# Editing a minibinder against Sphingomonas Peptidase M4

A lysine stands out among the aspartates and glutamates on the strands of this site in Peptidase M4 from Sphingomonas, offering both a positive tip and a greasy stem. All structures and outcomes here come from computation, and none from experiment.

Target sequence: MKPHILLPLLALSGALLPTAASAAPKPKLTMAQARAIALKRAPGAIKDAEYEHEGRGWRFSFDILQGKRIHEIGVDAMTGAIVEDKYEALDSKD

Starting binder: STTTTEAIEAAAELAEQIAALQEIIDIAEKGGNKQAAKKYKKRLAEKIEQLDYYDDLIIILEILES

Computed backbone of the complex, before any changes:
Amino acid sequence: MKPHILLPLLALSGALLPTAASAAPKPKLTMAQARAIALKRAPGAIKDAEYEHEGRGWRFSFDILQGKRIHEIGVDAMTGAIVEDKYEALDSKD
Amino acid sequence: STTTTEAIEAAAELAEQIAALQEIIDIAEKGGNKQAAKKYKKRLAEKIEQLDYYDDLIIILEILES
């Protein structure tokens, strides 16, 4: 006899739908177009790319490895404007 | 089916992202940047959890489609 221990699929749906799964508007730019804009600003190897909601809008976010630093570029999904352009050194304690 | 294909594609993308994060973590650890290593290890753990979810989902969907 096997007890019917059901992990409710609804509890899994709470884990299934991180905030990134909300109903996003269709971006004007594709990921490929946003990638090209980001690489023109910050040449390097893209190591992470996400479509995310920040502040008042949706953006494509890229982490671009340049030697021993990450160049973080955000491209507005509707306009193609650069909305984030930051650096993080991977090999510096300070 | 289409849903199963989407889950397989999501798992493949997560696997690529996991490999990329491991590279970043290695650079940070070799460079002595514990703060960066910790940040990217947290992101790695989140991606691994997501991949485990999709791996389980694919199994379930394949059973339901059989």

The binder has two helices joined by a loop. Helix 1 covers that lysine, target Lys47, while helix 2 faces the acids. Each variant edits the best design so far and is compared with it.

## Lysine in place of Glu49

Problem: What does reversing this charge on helix 2 do?

Solution: Predicted binding is essentially unchanged, and the edit is dropped. The binder shifts, but neither side chain holds a lasting target contact.

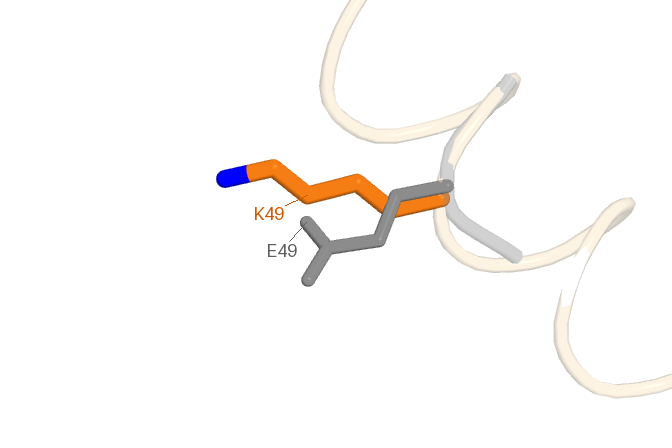
Lysine in place of Glu49, with the old side chain gray and the new orange; target residues, blue in close-ups, are too distant to appear. Each close-up shows one of several predicted models, with close polar atoms joined by dashes; the text follows the consensus of the predictions, so the two can differ.

## Tyrosine in place of Ile27

Problem: How does an aromatic ring fare here on helix 1?

Solution: The variant is expected to be a weaker binder, so Ile27 stays. Isoleucine nestles against target Leu65, Lys68 and Leu90, whereas the tyrosine variant cannot be placed reliably. The ring may be too bulky for this patch.

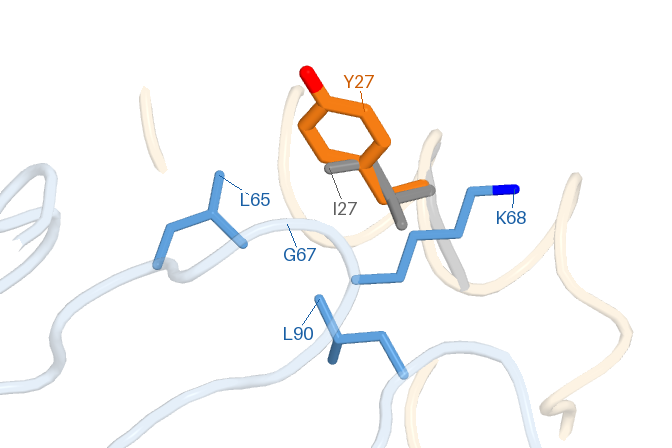
Tyrosine in place of Ile27, overlaid on the earlier pose beside target Leu65, Gly67, Lys68 and Leu90.

## Valine in place of Ala28, serine in place of Gly31

Problem: What follows from enlarging two small residues late in helix 1?

Solution: The predicted effect is negative, and neither edit is kept. Ala28 grazes target Leu90 and Gly31 grazes target Asp91, but the variant finds no dependable binding position. Either edit could cause crowding.

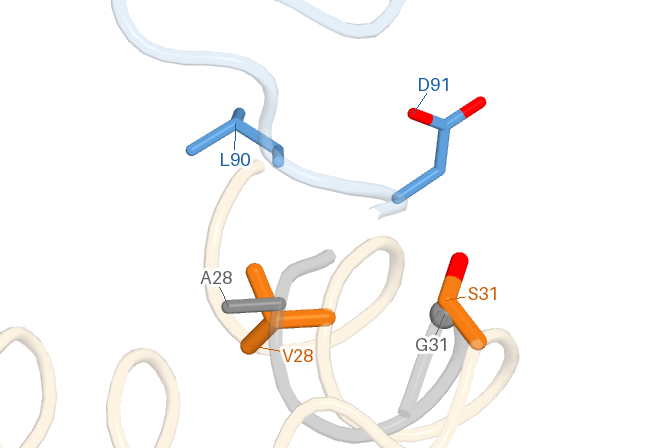
Valine in place of Ala28 and serine in place of Gly31, near target Leu90 and Asp91.

## Lysine in place of Gln35, arginine in place of Lys39

Problem: How do these basic side chains on helix 2 affect binding?

Solution: Predicted binding is improved, and both carry forward. Gln35 has no regular partner, whereas Lys35 rests against target Asp94 and hydrogen-bonds to it through the binder backbone. Arg39 preserves the salt bridges to target Glu72 and Glu88. As the binder shifts, its Leu21 meets target Asp48 and its Tyr40 hydrogen-bonds to target Asp63. Added positive charge plausibly suits this acidic surface, though neither edit can be credited alone.

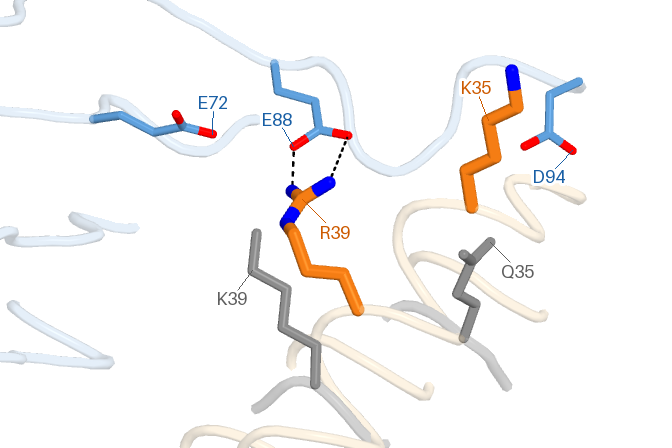
Lysine in place of Gln35 and arginine in place of Lys39, with target Glu72, Glu88 and Asp94.

## Alanine in place of Gly31

Problem: Does one methyl group at the end of helix 1 matter?

Solution: The variant is predicted to bind more weakly, so Gly31 remains. Glycine brushes target Asp91, Ser92 and Lys93. Alanine presses on Asp91, the binder moves, and the newly gained Leu21 and Tyr40 contacts disappear. Together with the serine variant, this suggests little room for a side chain.

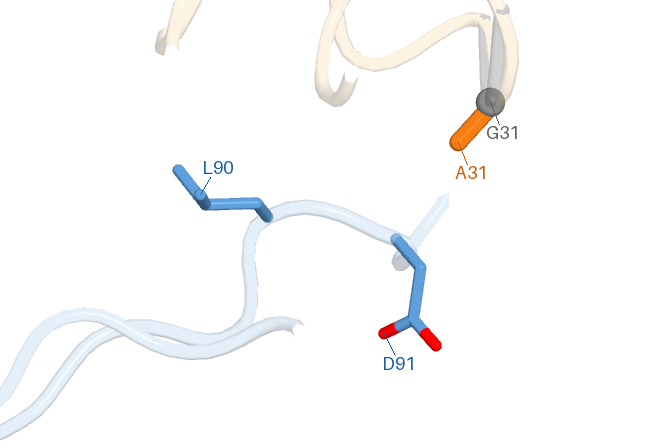
Alanine in place of Gly31, near target Leu90 and Asp91.

## Arginine in place of Leu64

Problem: What does a charge near the end of helix 2 do?

Solution: The predicted effect is neutral, and Leu64 stays. Although the pose changes, neither residue consistently reaches the target.

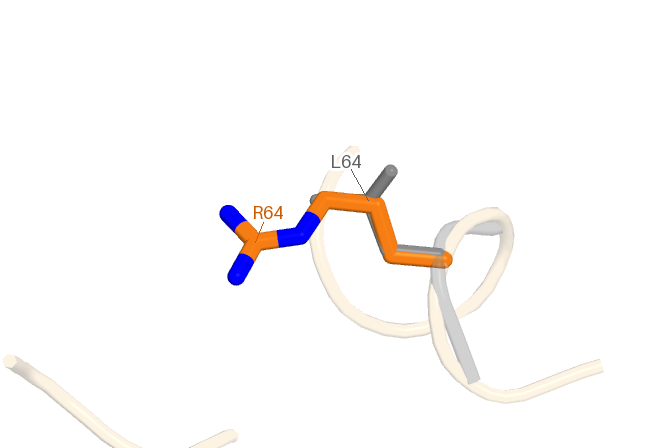
Arginine in place of Leu64, with no target residue near enough to draw.

## Isoleucine in place of Leu21, arginine in place of Glu46

Problem: What comes of moving a branch on helix 1 and reversing a charge on helix 2?

Solution: Predicted binding is stronger, and both edits are adopted. Ile21 lies against target Asp48 as leucine does, and neither residue at binder position 46 has a stable contact here. In the shifted pose, binder Gln17 hydrogen-bonds to the backbone of target Ala49. Better charge complementarity may contribute, but the edits' shares are unknown.

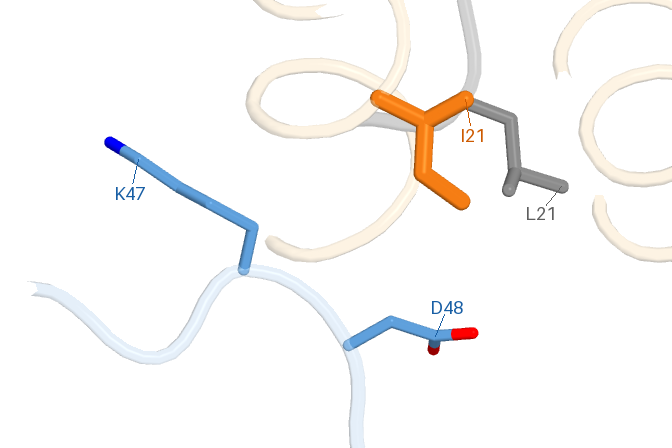
Isoleucine in place of Leu21, beside target Lys47 and Asp48.

## Glutamate in place of Lys47

Problem: What happens when the binder's own Lys47, on helix 2, turns acidic?

Solution: Predicted binding is greatly reduced, so lysine stays. Its salt bridges to target Asp48 and Glu50 give way to a negative charge near Asp48, which probably repels it. Binder Gln17 and Tyr40 also lose their hydrogen bonds.

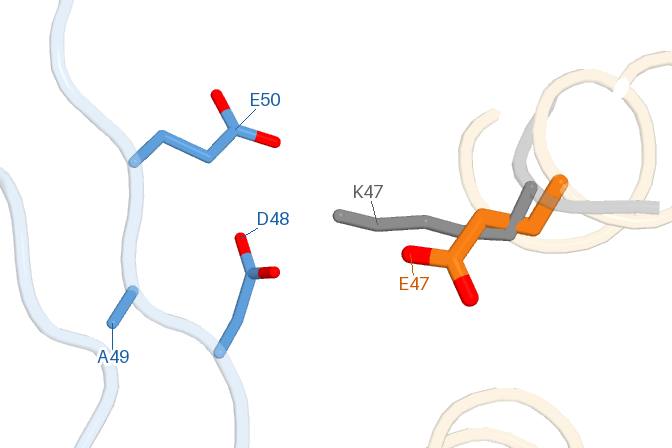
Glutamate in place of binder Lys47, facing target Asp48, Ala49 and Glu50.

## Leucine in place of Ile21, lysine in place of Arg39

Problem: What does restoring one starting residue on each helix do?

Solution: The predicted effect is negative, and Ile21 and Arg39 remain. Leu21 still touches target Asp48, and Lys39 still bridges target Glu72 and Glu88. However, binder Gln17 loses its hydrogen bond, and binder Tyr40 switches from target Asp63 to Glu88. One or both of the replaced residues may help set the binder's orientation.

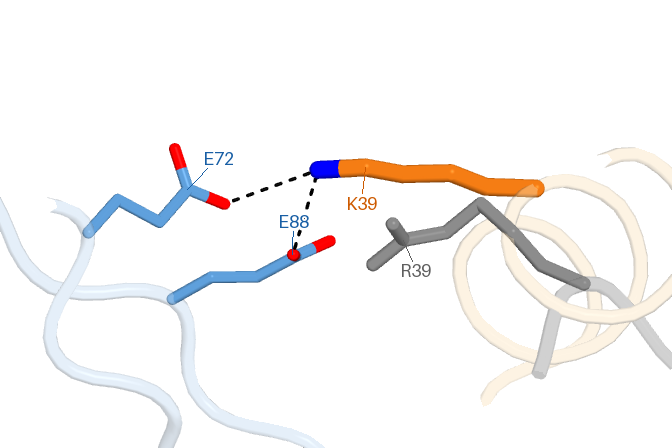
Lysine in place of Arg39, with target Glu72 and Glu88.

## Lysine in place of Glu6, arginine in place of Lys35

Problem: How does a charge reversal on helix 1 combine with a conservative swap on helix 2?

Solution: Predicted binding is about the same, and neither is retained. Binder position 6 has no persistent contact either way. Arg35 no longer leans on target Asp94 but keeps the backbone hydrogen bond, which needs no particular side chain.

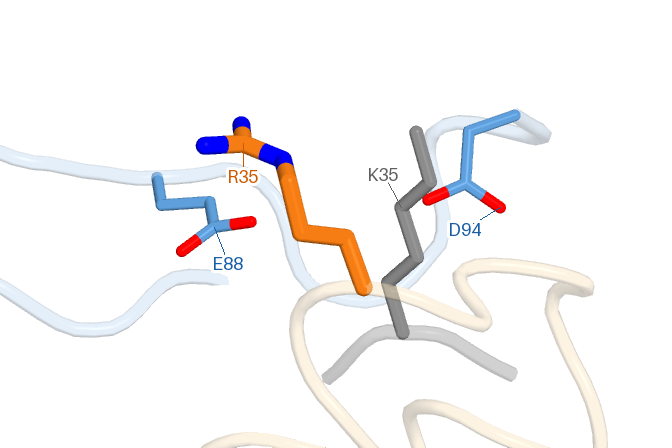
Arginine in place of Lys35, near target Glu88 and Asp94.

## Asparagine in place of Asp56, methionine in place of Leu61

Problem: What do these two edits late in helix 2 change?

Solution: The predicted effect is negligible, so both are left behind. Neither position engages the target steadily, before or after.

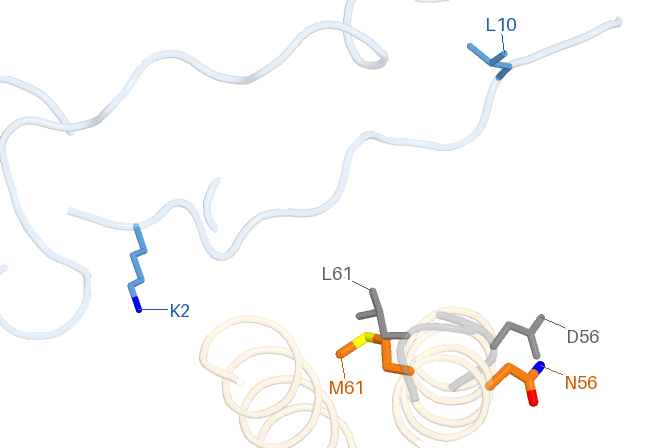
Asparagine in place of Asp56 and methionine in place of Leu61, with target Lys2 and Leu10.

## Glutamine in place of Ala20, tryptophan in place of Gly32

Problem: How do larger residues on helix 1 and in the loop fare?

Solution: Predicted binding is weaker, and both are discarded. Gln20 adds a hydrogen bond to alanine's contact with target Lys47. Trp32 merely skims target Ser92, giving up glycine's backbone bond to target Asp94, and binder Asn33, Lys34 and Lys35 each lose a hydrogen bond. Loop distortion is a plausible cause, though neither edit is tested alone.

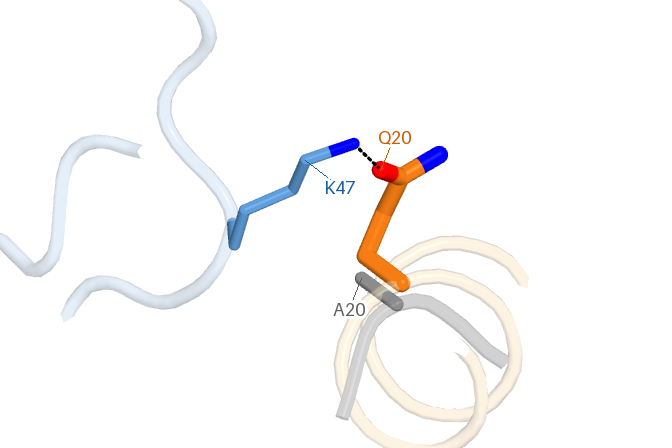
Glutamine in place of Ala20, beside target Lys47.

## Asparagine in place of Lys47, alanine in place of Glu49

Problem: What if helix 2 sheds two opposite charges?

Solution: This variant is expected to be a weaker binder and is set aside. Asn47 loses the salt bridges to target Asp48 and Glu50, while binder position 49 remains unengaged. Binder Gly31 gains a backbone bond to target Lys93, but Gln17 loses its bond. The missing bridges probably matter, consistent with the larger penalty for glutamate.

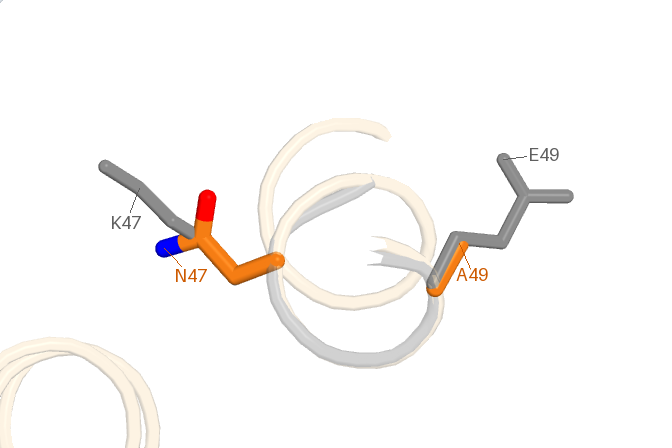
Asparagine in place of Lys47 and alanine in place of Glu49, with no target residue close enough to show.

## Asparagine in place of Gly32, arginine in place of Lys34

Problem: What results from editing the loop and the start of helix 2?

Solution: Predicted binding is reduced, and neither edit survives. Both positions keep their backbone bonds to target Asp94, and Arg34 even adds a salt bridge to it. Binder Gln17 loses its hydrogen bond, but the local contacts do not explain the result.

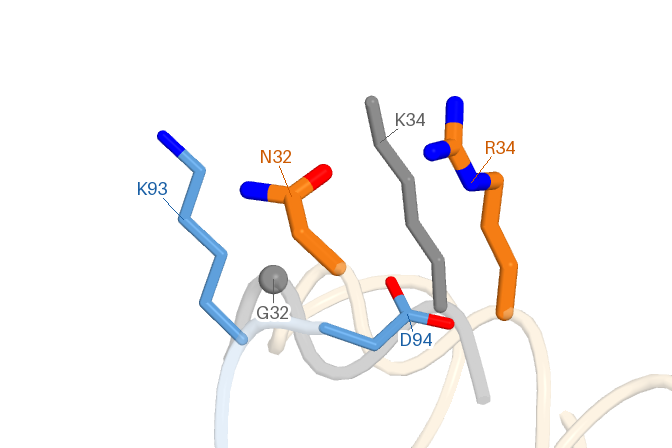
Asparagine in place of Gly32 and arginine in place of Lys34, with target Lys93 and Asp94.

## Lysine in place of Tyr40, methionine in place of Leu57

Problem: How does helix 2 respond to another lysine and a methionine?

Solution: The predicted effect is strongly negative, so both are rejected. Lys40 trades tyrosine's hydrogen bond to target Asp63 for salt bridges to Asp63 and Glu72, while position 57 has no steady partner. Some packing appears elsewhere, but binder Gln17 loses its bond and Ile27 leaves target Lys68. The ring may supply a shape that charge cannot replace, although a methionine effect is not excluded.

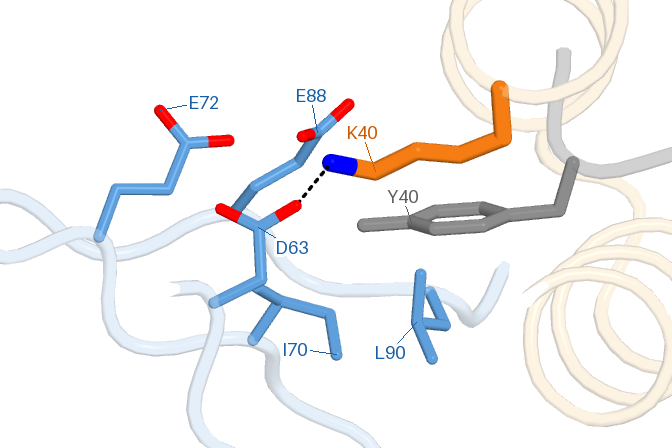
Lysine in place of Tyr40, among target Asp63, Ile70, Glu72, Glu88 and Leu90.

## Glycine in place of Ala20

Problem: What does removing a methyl group from helix 1 do?

Solution: The variant is predicted to bind more tightly, and the edit is kept. Alanine sits against target Lys47, which glycine hardly reaches. Extra room for that lysine might outweigh glycine's usual cost in a helix, but the contacts alone do not explain the gain.

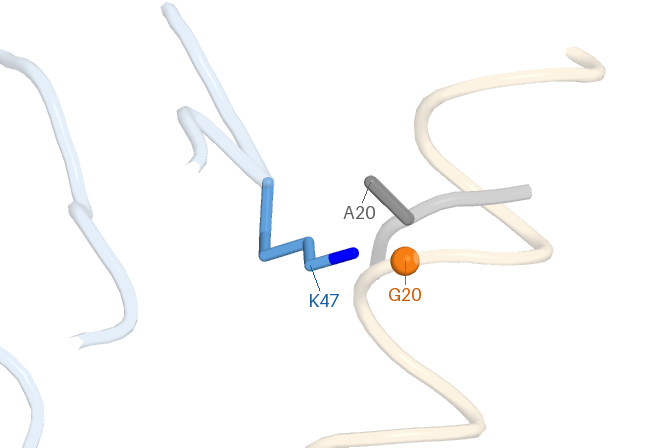
Glycine in place of Ala20, beside target Lys47.

## The resulting design and what the target wants

The best design overall carries Gly20, Ile21, Lys35, Arg39 and Arg46, and is predicted to bind far more tightly than the start.

Final binder: STTTTEAIEAAAELAEQIAGIQEIIDIAEKGGNKKAAKRYKKRLARKIEQLDYYDDLIIILEILES

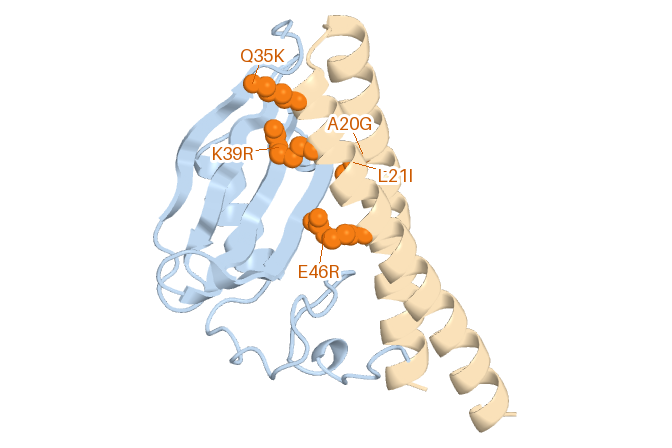
The final complex, with the target pale blue, the binder pale orange and side chains that differ from the start as orange spheres.

The predictions favor a basic face on helix 2. In the confidently modelled final interface, binder Arg39 pairs with target Glu88, Arg43 with Asp48 and Asp63, Arg46 with Glu50, and Lys47 with Asp48 and Glu50. Among these charges, tyrosine appears preferable at binder position 40, where it hydrogen-bonds to target Asp63.

On helix 1, the favored design sets aliphatic Ile21 against target Asp48, and Ile24 and Ile27 around target Leu90. Binder Glu23 pairs with target Lys47, with tiny Gly20 alongside, and Gln17 bonds to the target backbone. Binder residues 32 to 35 hold the target's tail through hydrogen bonds involving backbone atoms.

The predictions argue against an acid at binder position 47, tyrosine at 27 and a side chain at 31. Less certainly, because those edits come in pairs, they discourage neutralizing binder Lys47 or replacing Gly32 or Tyr40, even when the variant gains salt bridges.